An exposed β-strand edge beside a patch of hydrophobic side chains poses a double problem for a binder: backbone groups need hydrogen-bond partners, and the greasy surface needs a cover that fits. This was the site on the SecDF P1 head subdomain-containing protein from Burkholderia ubonensis, and the binder was a 68-residue minibinder. All structures and binding effects described here were computed by a prediction model, not measured in a laboratory.

Target sequence: MSLRWAALFCACGLSTTVFAEPALFQLNSSCDFSDISLRIYKDGPYNSVTQEIPVSLYVTLTPDAQARMTEVTSRNLKKEIALVIDGKQIRVITVQEVIHNSNLQIPLNHRDVYDLLPKLLVKKEVGACSSR

Starting binder: MDDDDDDDDAVILRIEPGEDGSARVYIFFLGVLVLRVDAPSLSAEERERIVRRFRRAFERFLRLAREQ

Here is the predicted structure of the unmutated complex.
Amino acid sequence: MSLRWAALFCACGLSTTVFAEPALFQLNSSCDFSDISLRIYKDGPYNSVTQEIPVSLYVTLTPDAQARMTEVTSRNLKKEIALVIDGKQIRVITVQEVIHNSNLQIPLNHRDVYDLLPKLLVKKEVGACSSR
Amino acid sequence: MDDDDDDDDAVILRIEPGEDGSARVYIFFLGVLVLRVDAPSLSAEERERIVRRFRRAFERFLRLAREQ
């Protein structure tokens, strides 16, 4: 009597990468902000190891941009979204609640400041923002 | 307006875009206005000047912070 089995089922939990990409929330600084400031506080948390003092980007969203923020956050509650400004991914955020506020404070590292600042100064051309 | 508390800010760059592509740009260092640009549009040369002035203010503050 020959014995056969097919213990062929190695349950290799190899399927690890569910391809989950955060939804992108894209902002164009020349179109989507009605007020912009970069601020560095005197008593900000200075990290003497990295020698970085946080810079805060304060923006006021236009009504259309604020509506897009509300929609994106409502669709992605408890999920991550990626914040992209002028084509640069600034950070990934976990959405804790729907955001209705048009005023944002966005912490930046120093590289982000230097990369974004020239772009923040470029103003929209007439009609360019309709295609954003 | 009622809370004009700029004492907490070491460096501020503020951009007030106009409705027609104009802009006002301000740089404050330790509460002192060190740059103001009012332009119907910012030229590349003006943008570079603003970037250099902000970097100078920022780097000056970082030096002061290290001396503490």

The binder's first strand paired with target Ile36, Leu38 and Ile40, while its second helix covered target residues including Tyr114, Leu117 and Leu121. Each design was made from, and compared with, the best so far, called the incumbent.

D7Y/R14T left predicted affinity about the same. Binder Asp7, in the first helix, had made a backbone hydrogen bond to target Lys42, whereas tyrosine found no steady partner. On the first strand, Arg14 had formed a salt bridge with target Asp35 and rested on Ser37; the short, neutral threonine only grazed Ile36 and Ser37. Neither polar link seemed essential, and the starting binder remained the incumbent.

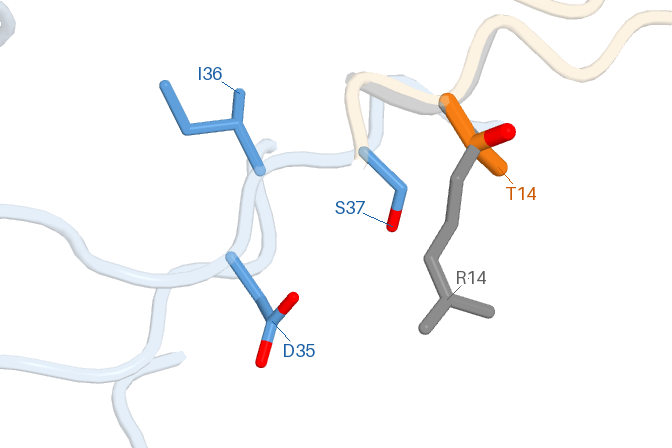
R14T near target Asp35, Ile36 and Ser37, with the old side chain gray, the new one orange and target residues blue. Dashes in these pictures mark polar contacts in a single prediction; the description keeps to bonds found in a majority of the models.

V51A, in the second helix, was expected neither to help nor to hurt. Valine had touched target Leu117 and Pro118, and alanine kept only Leu117. Nearby, binder Leu13 traded its packing on target Leu117 for Leu38. This spot apparently had some slack, but the change was not kept.

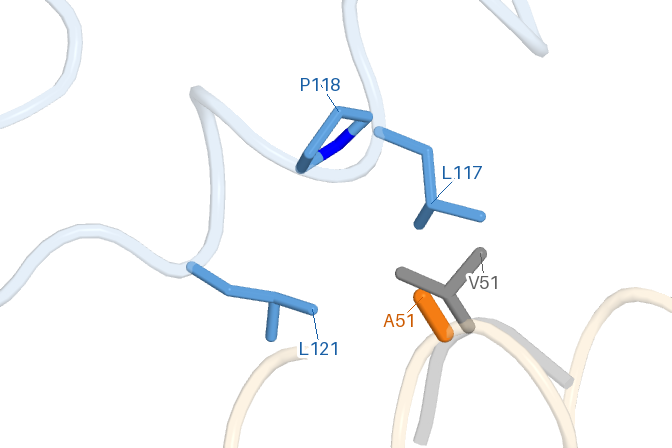
V51A beside target Leu117, Pro118 and Leu121.

F54V came out far behind in the prediction. Binder Phe54 had reached from the second helix to both Leu38 on the target's strand and Leu117 on its helix, and the variant could not be placed with confidence. Valine is also hydrophobic, so it probably lacked the size to fill that space.

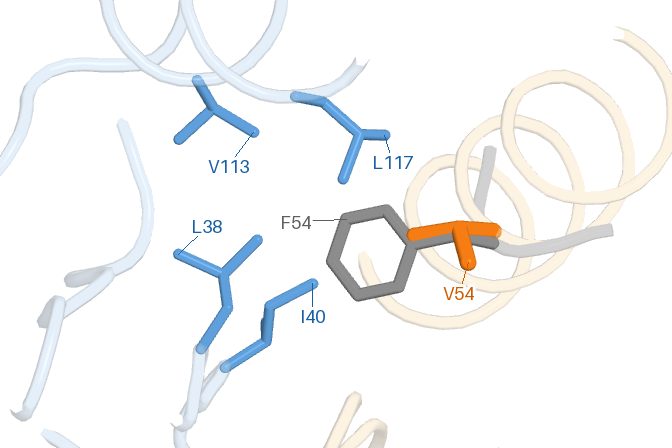
F54V among target Leu38, Ile40, Val113 and Leu117.

With G21Y, predicted affinity hardly moved. Glycine, on the binder's second strand, had only brushed target Lys123, and tyrosine made no lasting contact. A large ring offers little unless it has a surface to lie on.

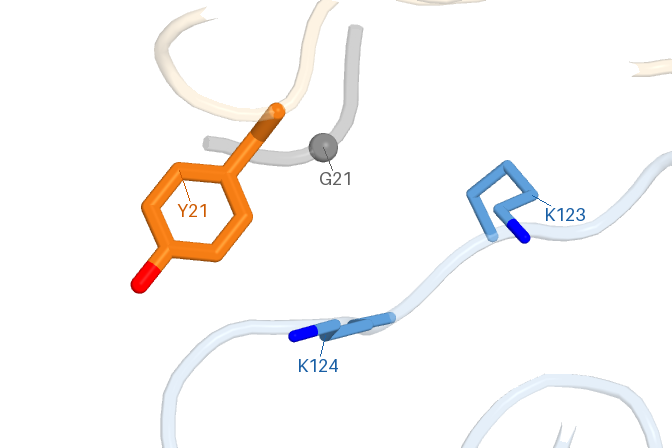
G21Y near target Lys123 and Lys124.

D9S/F61P was expected to hurt greatly. Asp9, in a binder loop, had formed a salt bridge with target Arg39 and leaned on Tyr41, while serine merely skimmed that stretch. Binder Phe61 had covered target Ile40, Lys42 and Ile53, and proline held none of them. Proline also lacks the backbone NH that a helix needs, making it a plausible culprit, although the changes were not tested separately.

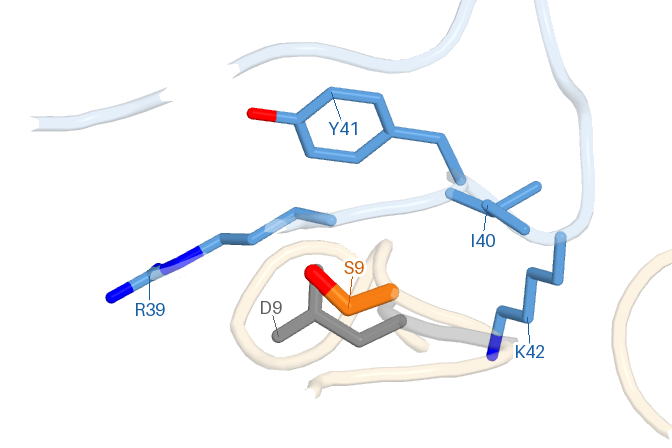
D9S alongside target Arg39, Ile40, Tyr41 and Lys42.

Predicted affinity was much lower for R47F. Arg47, in the binder's second helix, had lain against target Leu121 and Val122; with phenylalanine, no reliable binding mode emerged. Arginine can pack with its flexible stem while keeping its charged tip in water, which a rigid ring may have been unable to imitate.

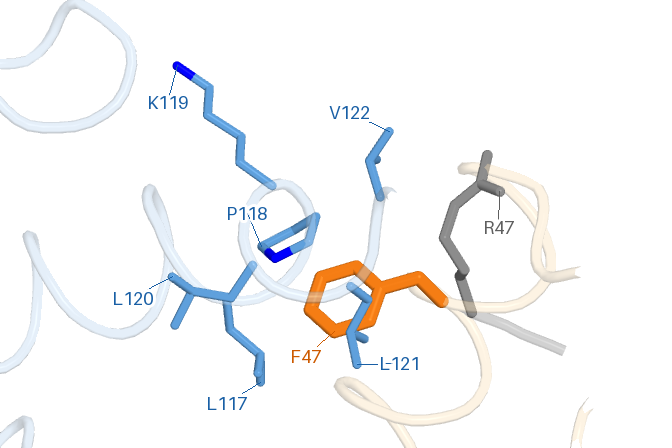
R47F laid onto the earlier design's pose, near target Leu117, Pro118, Leu121 and Val122.

D7Y alone came out level in the prediction. Again the backbone hydrogen bond to target Lys42 disappeared, as did binder Leu30's contact with that lysine. Since the result matched that of D7Y/R14T, replacing Arg14 had probably mattered little too.

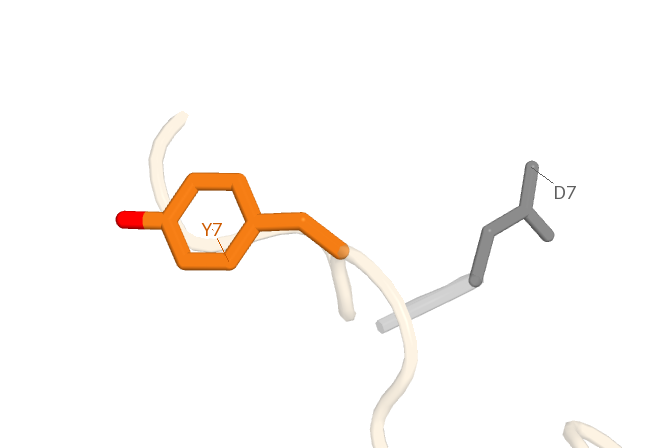
D7Y, with the old binder laid onto the new pose and no target residue close enough to be drawn.

D7E likewise made no real difference to predicted affinity. Glutamate preserved the negative charge, yet lost the same links to target Lys42 as tyrosine had. Binder position 7 therefore looked peripheral, and aspartate stayed.

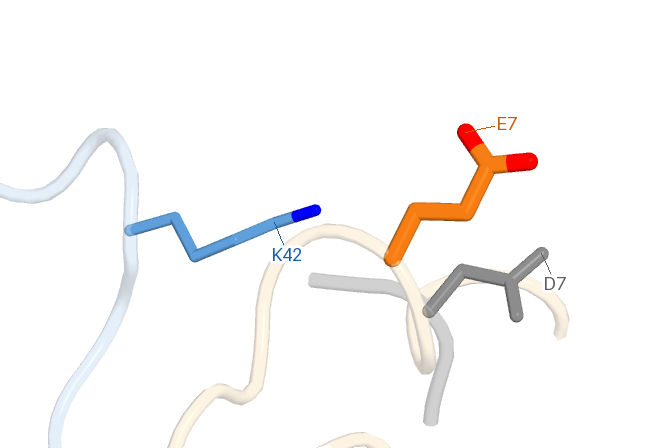
D7E near target Lys42.

L13D fell far behind in the prediction. Leu13, in the binder's first strand, had paired its backbone with target Leu38 and set its side chain on Leu117. The variant had no dependable pose, likely because burying a carboxylate among leucines strips away its water without supplying a partner.

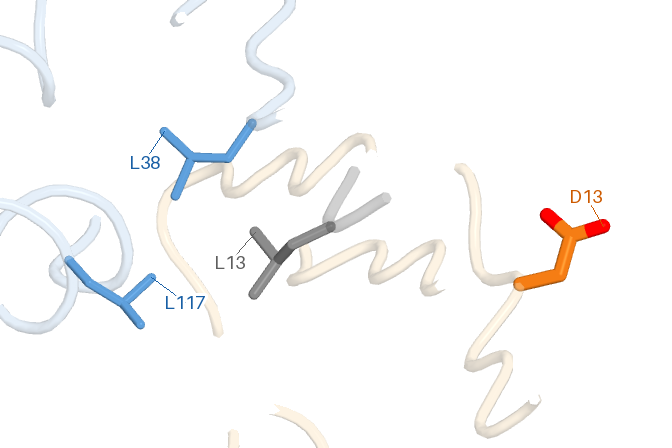
L13D laid onto the earlier design's pose, beside target Leu38 and Leu117.

I50L lowered predicted affinity sharply. Ile50, in the binder's second helix, had rested on target Leu121, and the leucine variant could not be positioned reliably. The two side chains are isomers that branch at different carbons, so exact shape may have mattered, but the contacts did not explain so large a loss.

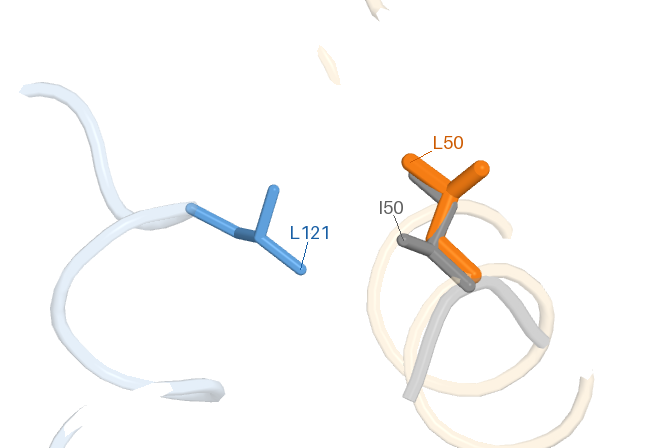
I50L next to target Leu121.

D8N/L62E came out ahead in the prediction. Asp8, in the binder's first helix, had offered only a backbone hydrogen bond to target Lys42. Asparagine kept it, packed against Tyr41 and hydrogen-bonded to Asp43; a neutral amide plausibly suited that acidic neighbor better than another negative charge did. In the second helix, Leu62 had touched target Ile53 and His110, and glutamate retained only Ile53. Neither change could be credited alone, and both passed into the new incumbent.

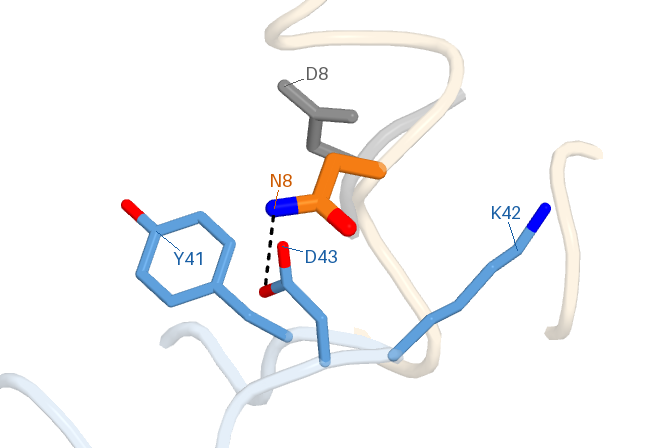
D8N beside target Tyr41, Lys42 and Asp43.

S41A was expected to have little effect. Serine, in a binder loop, had scarcely reached target Glu125, and alanine had no steady contact. The hydroxyl had apparently contributed little, and the incumbent stood.

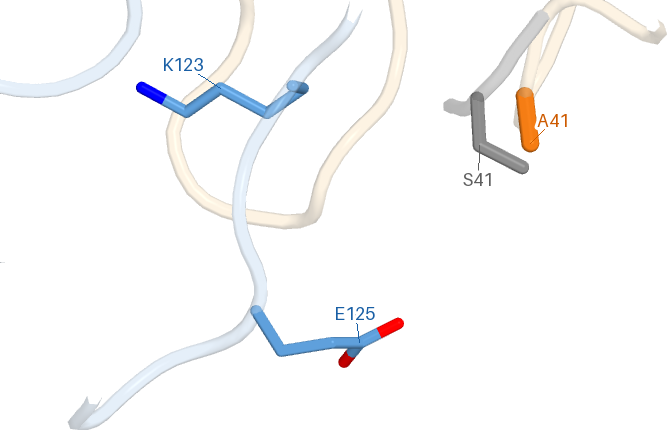
S41A near target Lys123 and Glu125.

For L13K, predicted affinity was far lower. Like aspartate, lysine in place of the leucine that met target Leu117 gave no trustworthy pose. With both signs of charge faring badly, binder position 13 seemed to need a nonpolar side chain.

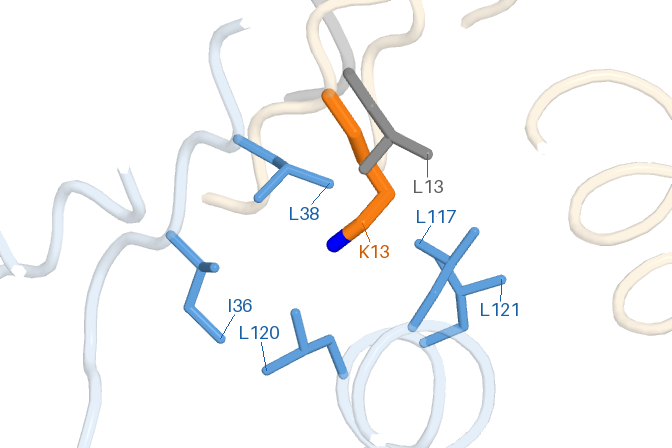
L13K among target Ile36, Leu38, Leu117, Leu120 and Leu121.

D9L/R55Y ran about even with the incumbent in the prediction. At binder position 9, leucine gave up the salt bridge but packed on target Arg39 and Tyr41. In the second helix, Arg55 had touched only target Tyr114; tyrosine added Val113 and a hydrogen bond to the Tyr114 backbone. Meanwhile binder Phe58 lost target Val55 and Tyr114, and binder Phe61 lost Ile40. Gains and losses may have cancelled, and neither change was kept.

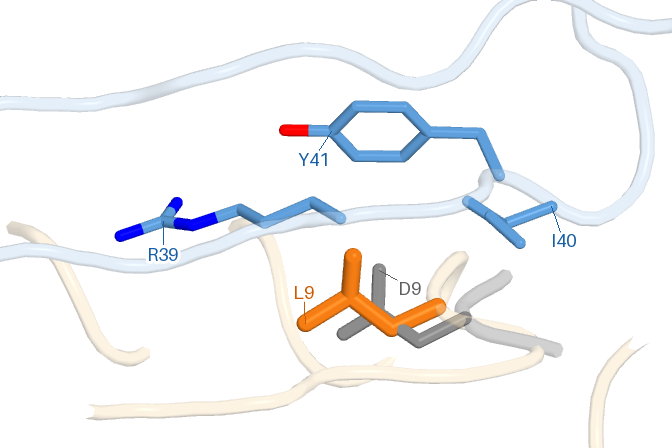
D9L alongside target Arg39, Ile40 and Tyr41.

Predicted affinity was essentially unchanged by P17V. At the end of the binder's first strand, proline had touched target Ser34, and valine touched Lys123 instead. This exchange of one rim contact for another was not carried forward.

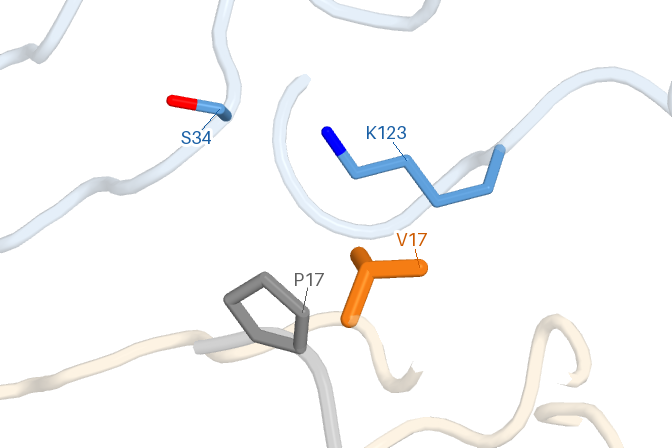
P17V near target Ser34 and Lys123.

I15L brought no clear gain or loss in predicted affinity. Binder Ile15 had paired its backbone with target Ile36 and packed on Ile36, Leu120 and Leu121. Leucine kept all but Leu120, although binder Arg14 lost its salt bridge. The swap that had been so costly at binder position 50 was tolerated on this strand, but was not adopted.

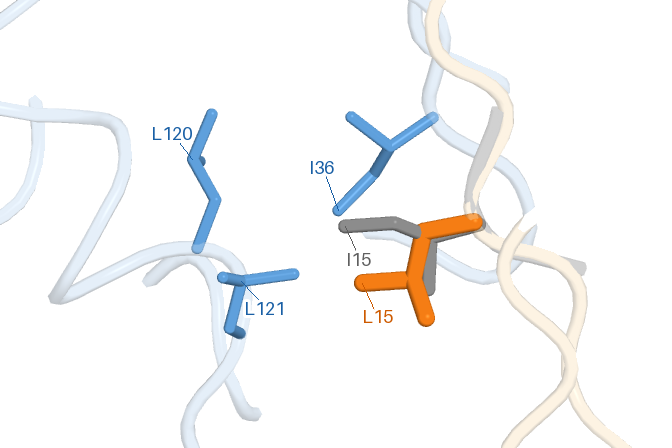
I15L against target Ile36, Leu120 and Leu121.

F61W was expected to help. In the incumbent, binder Phe61 lay on target Ile40 and Ile53, whereas tryptophan lay on Lys42, and binder Phe58 lost its contact with target Tyr114. A broad indole can shelter a lysine's hydrocarbon stem, which may have been useful, though the contacts alone did not account for the gain. This design became the incumbent.

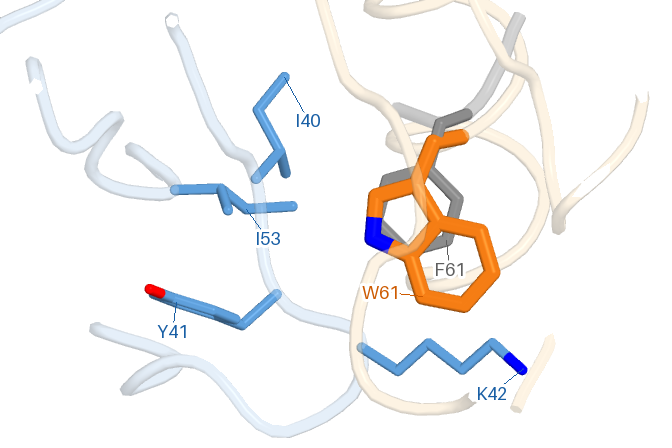
F61W among target Ile40, Tyr41, Lys42 and Ile53.

D20N/V25L came out behind in the prediction. Binder loop position 20 had no steady target contact before or after. On the second strand, Val25 had packed on target Leu121, but leucine hardly reached it, and binder Leu42 lost that contact as well. A looser fit around Leu121 was a reasonable explanation, though neither change was isolated, and both were dropped.

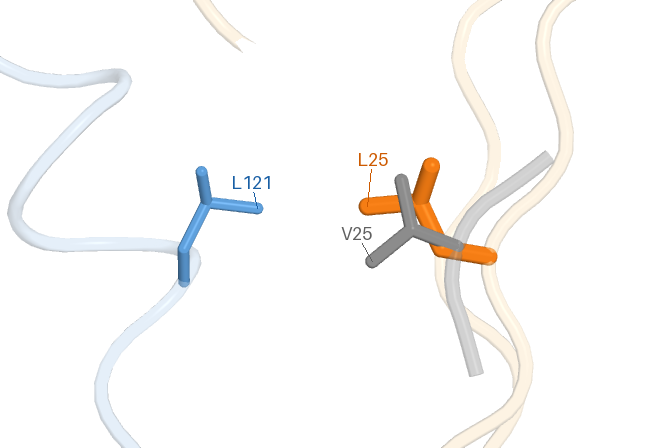
V25L next to target Leu121.

I15R left predicted affinity roughly where it was. Arginine kept the binder's backbone pairing and packing with target Ile36. It gave up isoleucine's packing on Leu120 and Leu121, but hydrogen-bonded to the backbone of target Ser29, Phe33, Leu120 and Val122. Those partners may explain why a charge was tolerated here and not at binder position 13. Isoleucine stayed.

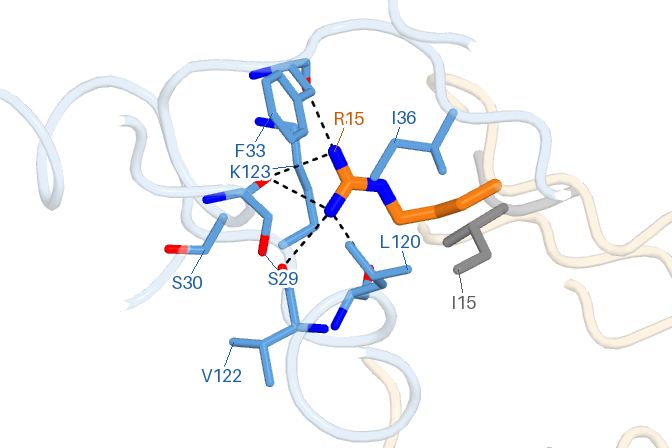
I15R among target Ser29, Phe33, Ile36, Leu120 and Val122.

The best design overall carried D8N/F61W/L62E. Its predicted affinity was higher than the starting binder's, and its interface was modelled with confidence.

Final binder: MDDDDDDNDAVILRIEPGEDGSARVYIFFLGVLVLRVDAPSLSAEERERIVRRFRRAFERWERLAREQ

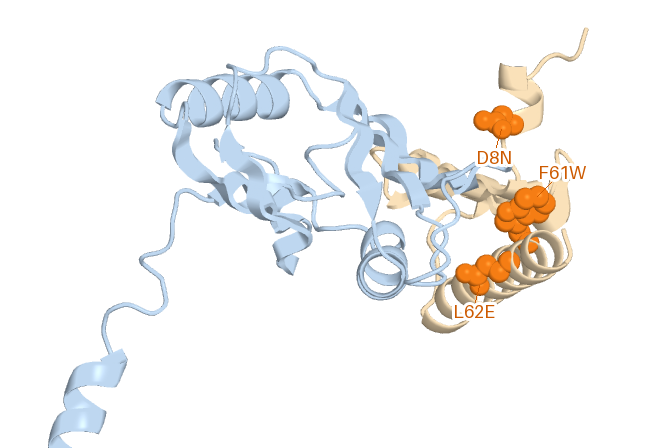
The final complex, with the target pale blue, the binder pale orange and the side chains that differ from the start as orange spheres.

The predictions favored a binder strand paired with target Ile36, Leu38 and Ile40, backed by close nonpolar packing on Leu117 and Leu121. On the binder, that meant nonpolar Leu13, bulky Phe54, branched Ile50, the flexible stem of Arg47 and probably Val25. Near target Lys42, they favored the large aromatic Trp61, and Asn8 in combination with Glu62. Binder positions 7, 9, 14, 15, 17, 21, 41, 51 and 55 accepted at least one substitution with little predicted effect. The changes to avoid were a charge at 13, valine at 54, phenylalanine at 47, leucine at 50 and probably proline at 61.